# Substitutions in an antibody Fv against a bacterial helix-turn-helix protein

The target is a bacterial helix-turn-helix conjugative transposon-like domain-containing protein.

Target sequence: MDKDQKHIPFAVIVAATNGDETAIQEILDFYDGYISKLSLRKLYDEYGNVYMVVDSELKGRIQAAVMDMIANFEIVVI

Starting Fv, with the heavy and light chains each numbered sequentially: VH: EVQLQQSGPVLVKPGASVKMSCKASGYTSTLYLFNWVKQSRGKSLEWLGLIIYQLESTTYNQKFRGKATLTVDKSSSTAYMELNSLTSEDSAVYYCARQDILIPYPSYWGQGTLVTVSA VL: DIVMTQSHKFMSTSVGDRVSITCKASQDIGDELAWFQQKPGQSPKLLIYSADDRFTGVPDRFTGSGSGTDFTFTISSVQAEDLAVYYCQQNYGQPETFGAGTKLELK

Structure prediction before any mutation:
């Protein structure tokens, strides 16, 4: 997906729900900044300063849960 | 329709702890999280942290680390927040707000729990 | 922490008027800003997210604009039910932070 897109195209959503790996990756890329923020954890240096780093295991768990949600998504016209 | 029912108002003495609940109903999303937000009288809203319901992963505002503890009970679709070592500065309305993981803002809010810490 | 500043605590208006509420971030937050409405005795309600996207069910008289540090929330034709406190909120950084609120009143 284009980095400047504000919304995921409907066709990408439909393709992702049908298991299209490229479309699924586009959705994960679209949300990457947000998923990374949810995956932050604290590290402390020797001076007691706190730093926020991405927990790659947690990030992977969130990504997997998003992929599972997409795979079970039902498109409903309302 | 998503509904969040929070536990009722509490009146407690300084130094005590309180555990409040936020029960979700009417929704079947597979991935969501709860934000907790404090609103003191005459002050703005303060974010305390969040918990990802399905993963039980927590993130805390540093200001509230050690003060607030976030948990969930998956068997009852209920999120909890415990506040310890209460002081008059903890008197506020506390909201839980549910967020589907892919809508990165809290979309559905409970009615709030009023906590009053008597002097 | 990222400080969100709403310069007006109160704004007086009349039904049918256009009103704009501003919010300034202490650093560039891109478009990662939301607007909430809170009526007396009620919890906040999400109106605008990602600076200019209306949440589901929100009337089109409510609009948001801006990016970077300067954001504006506009009601094109104020209705009586729009009298509330309006908060901006950023989720670019942690902790997420809110402005102090702007109360919209009838004159």
């Amino acid at each position: 997906m284009d980095k400047d897109q504000k919304h995921i195209p409907f066709a990408v959503i439909v393709a992702a729900t049908n298991g299209d790996e490229t479309a699924i990756q586009e959705i994960l890329d679209f949300y990457d900044g947000y998923i990374s923020k949810l995956s932050l954890r604290k590290l402390y240096d020797e001076y007691g300063n706190v730093y926020m780093v991405v927990d790659s295991e947690l990030k992977g768990r969130i990504q997997a849960a998003v992929m599972d949600m997409i795979a079970n998504f039902e498109i409903v016209v309302i | 329709e998503v509904q969040l029912q929070q536990s009722g108002p509490v009146l407690v003495k300084p130094g005590a702890s309180v555990k409040m609940s936020c029960k979700a109903s009417g929704y079947t999303s597979t991935l969501y999280l709860f934000n907790w937000v404090k609103q003191s009288r005459g002050k703005s809203l303060e974010w305390l942290g969040l918990i990802i319901y399905q993963l039980e992963s927590t993130t805390y505002n540093q200001k509230f680390r050690g003060k607030a503890t976030l948990t969930v009970d998956k068997s009852s679709s209920t999120a909890y927040m415990e506040l310890n070592s209460l002081t008059s500065e903890d008197s506020a309305v506390y909201y839980c707000a549910r967020q589907d993981i892919l809508i990165p803002y809290p979309s559905y809010w409970g009615q709030g729990t009023l906590v009053t810490v008597s002097a | 922490d990222i400080v969100m500043t709403q310069s007006h605590k109160f704004m007086s208006t009349s039904v049918g008027d256009r009103v704009s509420i501003t919010c300034k971030a202490s650093q560039d937050i891109g478009d990662e800003l939301a607007w909430f409405q809170q009526k007396p005795g009620q919890s906040p309600k999400l109106l605008i997210y990602s600076a200019d996207d209306r949440f589901t069910g929100v009337p089109d008289r409510f609009t948001g604009s801006g990016s970077g540090t300067d954001f504006t929330f506009t009601i094109s034709s104020v209705q009586a039910e729009d009298l509330a406190v309006y908060y901006c909120q950023q989720n670019y950084g942690q902790p997420e932070t809110f402005g102090a609120g702007t109360k919209l009143e009838l004159k």

All structures and outcomes here are computed predictions, and none has been measured.

## Design 1

The first substitutions are heavy Ser29→Lys/Ser57→Glu. Ser29 has no stable contact with the target, while Ser57 rests against target Leu58. Modeling the pair suggests better binding than the starting Fv, and this design becomes the parent sequence.

Lys29 reaches target Glu74, and Glu57 adds salt bridges to target Arg41 and Arg61 while still touching Leu58. Both place a charge near its opposite, so either may contribute.

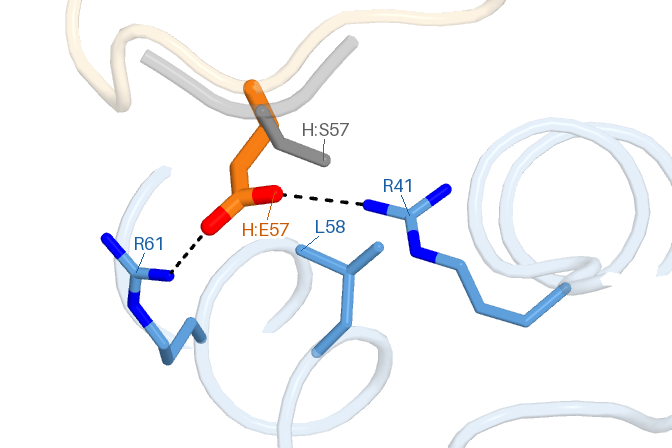
Heavy Ser57→Glu, with the old side chain gray, the new one orange, and target Arg41, Leu58 and Arg61 blue. Dashes in these pictures mark polar contacts in a single prediction; the text goes by what most predictions agree on, which may be fewer bonds.

## Design 2

Heavy Leu33→Met/Pro104→Met replaces residues that touch target Leu38 and Tyr34, respectively. The predicted complex is about as tight as that of the parent sequence, which is retained.

Both contacts survive, with Met33 adding target Tyr34 and Met104 adding target Tyr31. Heavy Ile101 trades target Met69 for Leu38 and Val66, so the packing may be rearranged without being improved.

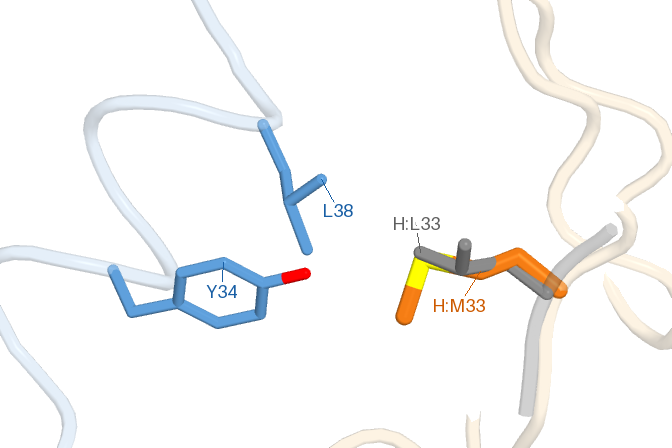
Heavy Leu33→Met beside target Tyr34 and Leu38.

## Design 3

Heavy Gln99→Glu alters a CDR-H3 residue that hydrogen-bonds to target Tyr34. In the model it appears to enhance binding, and it is carried forward.

Glu99 keeps the bond, plausibly a stronger one because a carboxylate is a better acceptor than an amide. Nearby, heavy Ile101 gains target Tyr31. The gain comes although heavy Leu102 loses its bond to target Tyr31 and its packing with Met69, and light Asp53 releases target His7.

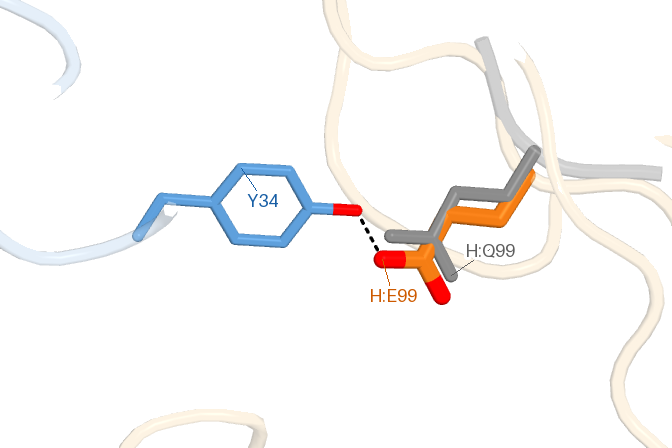
Heavy Gln99→Glu beside target Tyr34.

## Design 4

Next comes heavy Leu33→Tyr/Glu57→Gln/Thr58→Trp. Leu33 touches target Leu38, Glu57 pairs with target Arg41 and Arg61, and Thr58 grazes Arg41. Following these substitutions, predicted binding is greatly reduced, and the parent sequence stands.

Tyr33 adds target Tyr34, Trp58 finds no lasting partner, and Gln57 retains only target Leu58. Losing the salt bridges is a likely cause, although the two bulky rings may share responsibility.

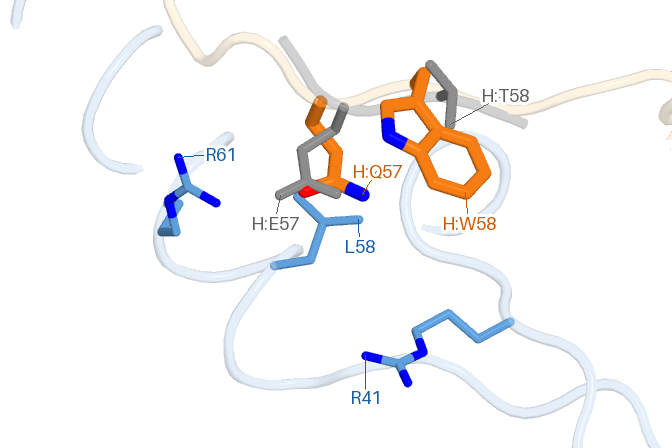
Heavy Glu57→Gln/Thr58→Trp with target Arg41, Leu58 and Arg61.

## Design 5

Heavy Leu33→Phe/Ile101→Trp changes the CDR-H1 contact with target Leu38 and a CDR-H3 residue lying against target Tyr31, Tyr34 and Met69. With these swapped in, the Fv is expected to bind more weakly, and neither is kept.

Phe33 adds target Tyr34, and Trp101 extends to target Ile35, Leu38, Ile62 and Val66. The broader contact does not explain the loss, though the rings may crowd the target's helices.

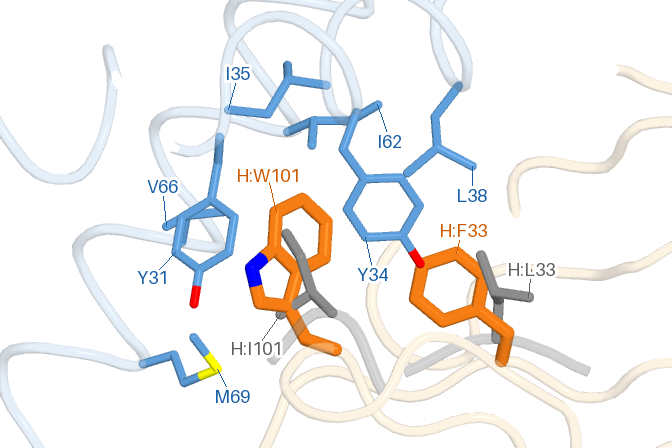
Heavy Leu33→Phe/Ile101→Trp among target residues including Tyr31, Tyr34, Leu38 and Met69.

## Design 6

Heavy Glu99→Trp/Ile101→Trp replaces the hydrogen-bond partner of target Tyr34 and the isoleucine against target Tyr31, Tyr34 and Met69. Predicted binding goes down, so the pair is dropped.

Trp99 touches Tyr34 without bonding to it, and Trp101 keeps only Tyr31 and Met69. A poorer hold on Tyr34 may account for the decline.

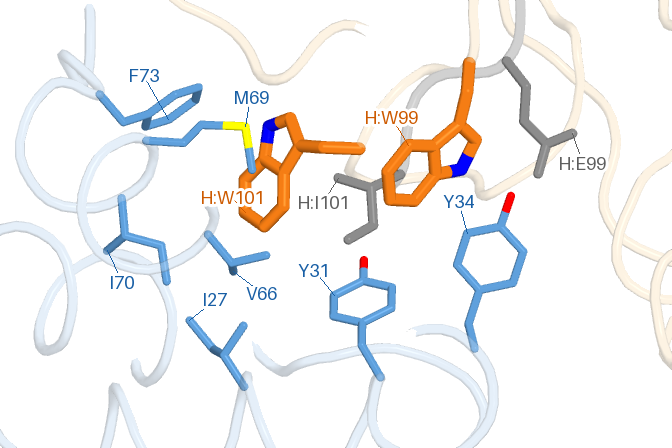
Heavy Glu99→Trp/Ile101→Trp among target residues including Tyr31, Tyr34 and Met69.

## Design 7

Heavy Leu33→Ser/Pro104→Met is combined with light Gly93→Ser. Leu33 touches target Leu38, Pro104 meets target Tyr34, and Gly93 brushes target Lys37. Evaluating the three suggests better predicted binding, and all enter the parent sequence.

Met104 spans target Tyr31 and Tyr34, Ser33 makes no persistent contact, and Ser93 remains marginal. Methionine suits aromatic neighbors, but it brought no gain alongside Met33 in design 2. It may need the room that Ser33 leaves, though no substitution is isolated here.

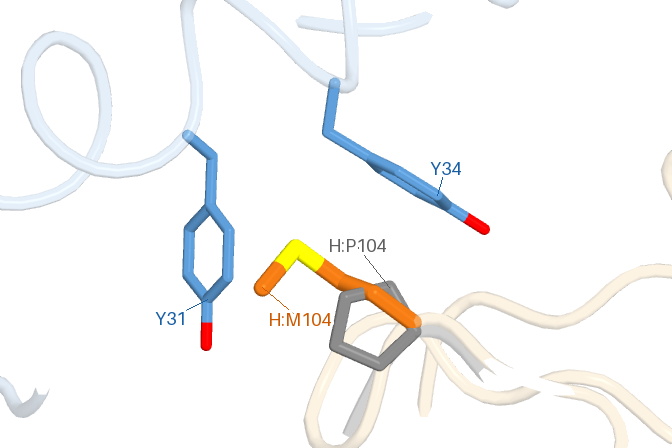
Heavy Pro104→Met beside target Tyr31 and Tyr34.

## Design 8

This design pairs heavy Leu102→Phe with light Asn91→Gly. Leu102 only skims target Tyr31 and Met69, while Asn91 bonds to target Lys37 through both backbone and side chain. The modeled complex is likely no tighter or looser, and the parent sequence stays.

Phe102 settles against target Met69 and Phe73, but heavy Thr30 leaves Met69. Gly91 keeps the backbone bond, and light Glu96 forms a salt bridge with Lys37. These exchanges may cancel.

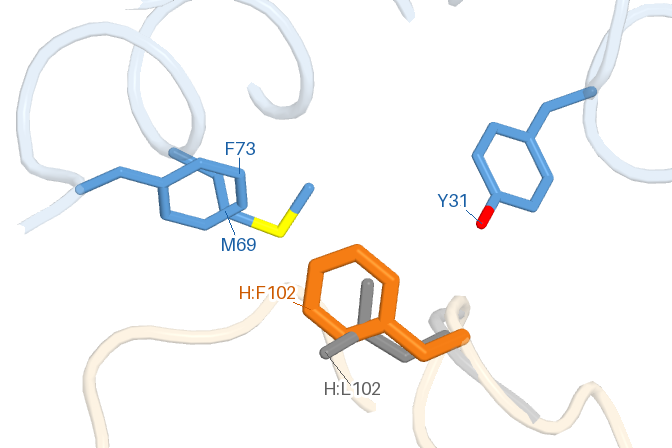
Heavy Leu102→Phe with target Tyr31, Met69 and Phe73.

## Design 9

Heavy Glu99→Trp accompanies light Ser50→Ile/Asp53→Gln. The original residues hydrogen-bond to target Tyr34, Lys6 and His7, respectively. As modeled, the combination severely impairs binding and is discarded.

Both light positions keep their bonds and add packing against Lys6, whereas Trp99 scarcely reaches Tyr34. As in design 6, the missing tyrosine bond is a suspect, but the light substitutions also remove a negative charge near Lys6.

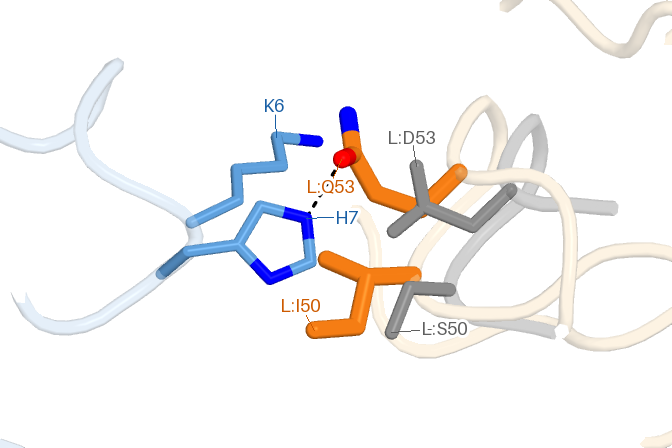
Light Ser50→Ile/Asp53→Gln beside target Lys6 and His7.

## Design 10

Heavy Leu102→Phe now appears alone, replacing the leucine that skims target Tyr31 and Met69. After this substitution, computed binding is essentially unaltered, and leucine stays.

Phe102 again meets target Met69 and Phe73 while heavy Thr30 loses Met69, apparently an even trade. Comparison with design 8 suggests that light Asn91→Gly was also roughly neutral.

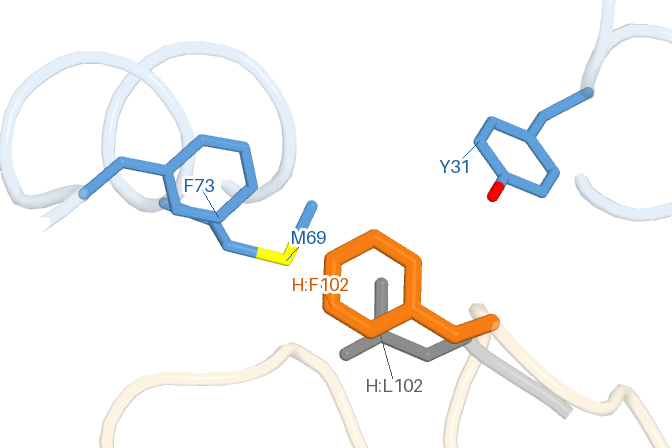
Heavy Leu102→Phe near target Tyr31, Met69 and Phe73.

## Design 11

Heavy Leu55→Tyr enlarges a CDR-H2 residue that lies against target Arg61 and Ile62 and bonds to Arg61 through its backbone. With tyrosine swapped in, the Fv is predicted to be a much weaker binder, so leucine remains.

Tyr55 adds target Leu58 and bonds to the Arg61 backbone. However, heavy Ile52 loses Ile62, heavy Glu57 loses its packing with Arg61, and heavy Thr59 loses its bond to target Arg41. The ring probably disturbs the fit of the surrounding loop.

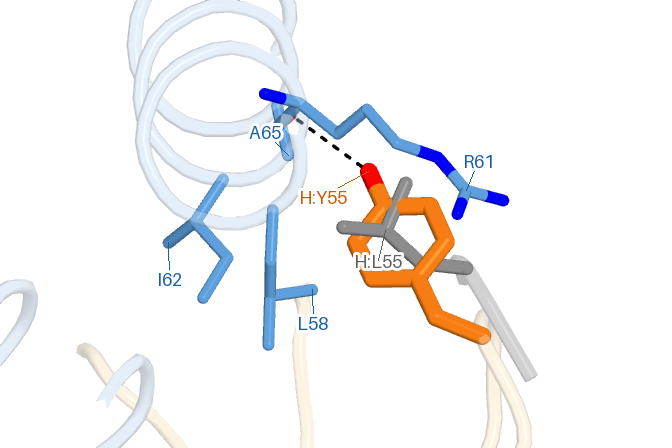
Heavy Leu55→Tyr with target Leu58, Arg61, Ile62 and Ala65.

## Design 12

Heavy Thr58→Ile is paired with light Ser50→His. Thr58 grazes target Arg41, and the Ser50 backbone bonds to target Lys6. Predicted binding stays about level, and neither is adopted.

Ile58 gains a backbone bond to Arg41, while His50 leaves Lys6 and light Asp53 releases target His7. The gain on one chain may offset the losses on the other.

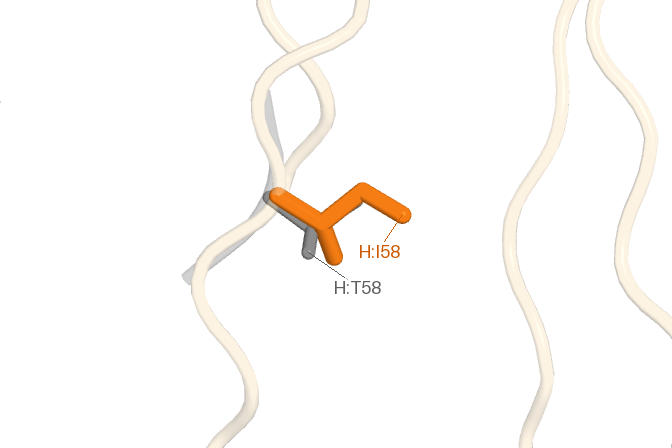
Heavy Thr58→Ile, with no target residue near enough to draw.

## Design 13

Heavy Ile103→Val shortens a CDR-H3 residue that has no stable target contact. The calculation suggests unchanged binding, and the parent sequence is kept.

Val103 is equally uninvolved, which probably explains the tolerance. Light Asp53 again loses its bond to target His7 at no evident cost.

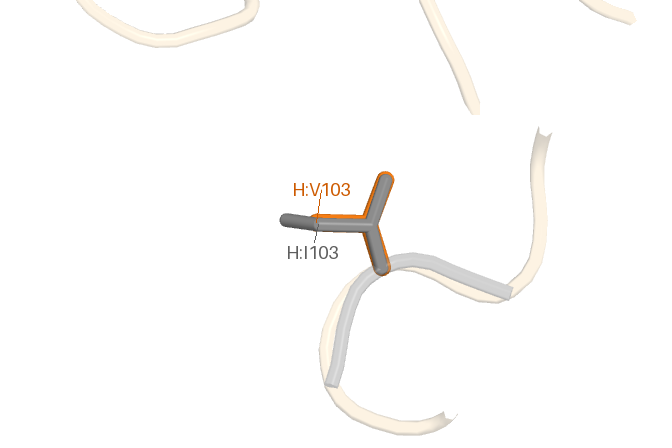
Heavy Ile103→Val, with no target residue in drawing range.

## Design 14

Light Asp31→Tyr replaces a CDR-L1 residue that forms a salt bridge with target Lys6. The complex is expected to be about as tight as before, and aspartate is retained.

The tyrosine makes no lasting target contact. The bridge may be dispensable because light Asp52 also pairs with Lys6.

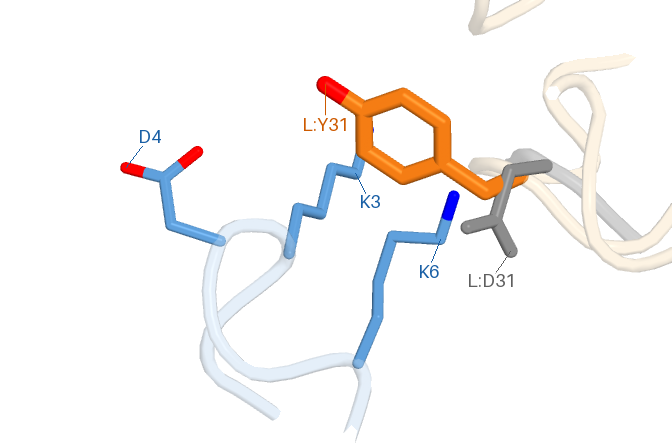
Light Asp31→Tyr near target Lys3, Asp4 and Lys6.

## Design 15

Heavy Glu57→Asp/Ile101→Leu changes the partner of target Arg41 and Arg61 and the residue against target Tyr31, Tyr34 and Met69. The modeled pair appears to impair binding and is set aside.

Asp57 keeps target Arg41 and Leu58 but loses Arg61. Leu101 preserves its packing and adds target Val66 and a backbone bond to Tyr31. The shorter acid is the likelier cause, although altered branching at heavy 101 could also matter.

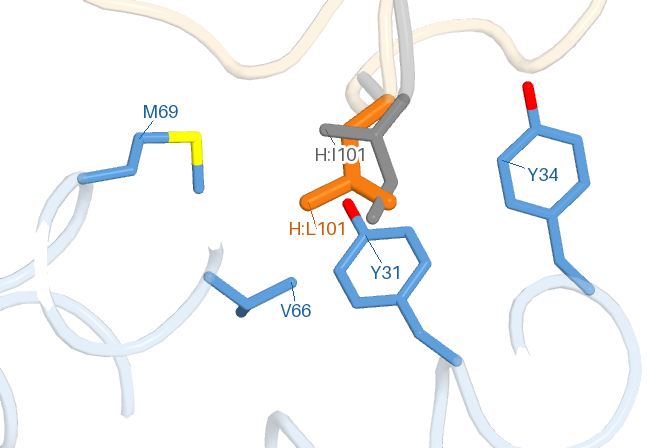
Heavy Ile101→Leu with target Tyr31, Tyr34, Val66 and Met69.

## Design 16

Heavy Ile101→Gly comes with light Tyr92→Gln. Ile101 sits against target Tyr31, Tyr34 and Met69, whereas Tyr92 only brushes target Lys37. Following these substitutions, predicted binding falls sharply, and both are rejected.

Gly101 hardly reaches the two target tyrosines, Gln92 grazes target Leu40, and the Fv shifts on the target, loosening the hold of CDR-H2 on target Arg61. Removing the isoleucine probably takes away a hydrophobic anchor, though its effect is not isolated.

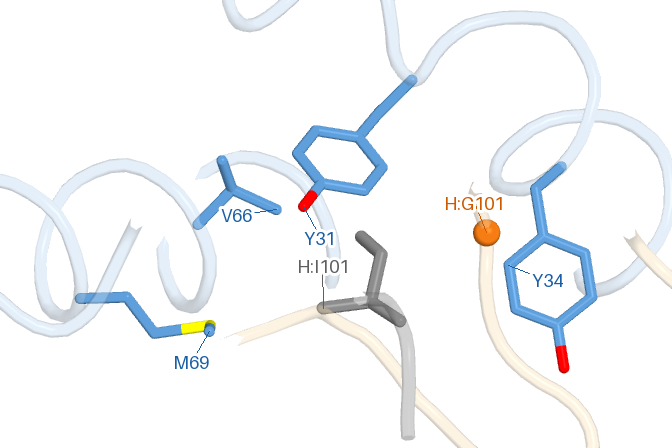
Heavy Ile101→Gly with target Tyr31, Tyr34, Val66 and Met69.

## Design 17

Heavy Leu31→Tyr joins light Asp52→Glu/Gln94→Glu. Leu31 lightly touches target Ile62, Ala65, Val66 and Met69, Asp52 pairs with target Lys6, and Gln94 lies against target Lys37. Computed binding goes far down, and the parent sequence stands.

Both light positions keep their contacts. The new tyrosine presses against Ala65 and Met69, while heavy Thr30, Ile52 and Leu55 lose target Met69, Leu38 and Ile62, respectively. The ring may wedge the surfaces apart, although the light substitutions could contribute.

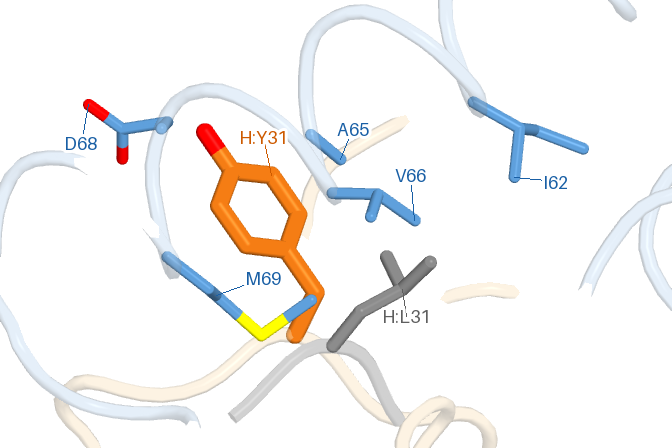
Heavy Leu31→Tyr with target Ile62, Ala65, Val66, Asp68 and Met69.

## What the target wants from a binder

Design 7 is the best overall, with a confidently modeled interface and far better predicted binding than the starting Fv. It carries heavy Ser29→Lys/Leu33→Ser/Ser57→Glu/Gln99→Glu/Pro104→Met and light Gly93→Ser.

Final sequence: VH: EVQLQQSGPVLVKPGASVKMSCKASGYTKTLYSFNWVKQSRGKSLEWLGLIIYQLEETTYNQKFRGKATLTVDKSSSTAYMELNSLTSEDSAVYYCAREDILIMYPSYWGQGTLVTVSA VL: DIVMTQSHKFMSTSVGDRVSITCKASQDIGDELAWFQQKPGQSPKLLIYSADDRFTGVPDRFTGSGSGTDFTFTISSVQAEDLAVYYCQQNYSQPETFGAGTKLELK

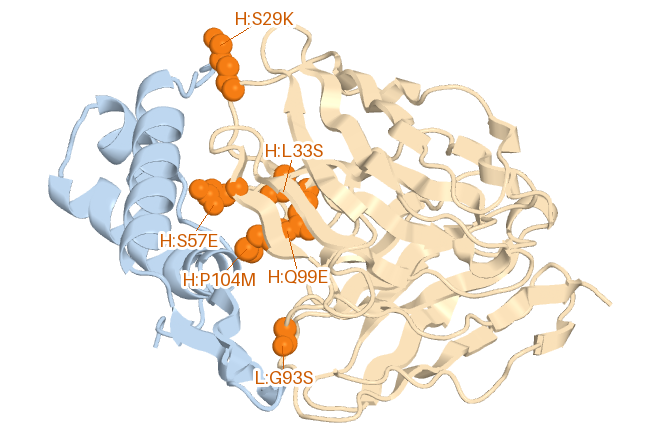
The final complex, with the target pale blue, the binder pale orange, and side chains that differ from the start as orange spheres.

The predictions favor medium-sized hydrophobic side chains against the target's helices. Heavy Ile101 and Met104 cover target Tyr31 and Tyr34, with Ile101 also reaching Met69, while heavy Leu50, Ile52 and Leu55 together cover target Leu38 and Ile62.

Around this core, they favor glutamate at heavy 99 to bond to target Tyr34, and glutamate at heavy 57, long enough to bridge target Arg41 and Arg61. Heavy Lys29 pairs with target Glu74. Of the retained substitutions, only Glu99 shows its benefit alone. The light chain's polar contacts with target Lys6, His7 and Lys37 appear more forgiving, since several can be lost at little predicted cost.

The predictions disfavor tyrosine at heavy 55. On the less direct evidence of combined substitutions, they also disfavor large rings at heavy 31, 33, 99 and 101, glycine at heavy 101, and a shorter or neutral side chain in place of heavy Glu57. A larger residue often touches more of this target without improving predicted binding, especially when its neighbors lose their own contacts.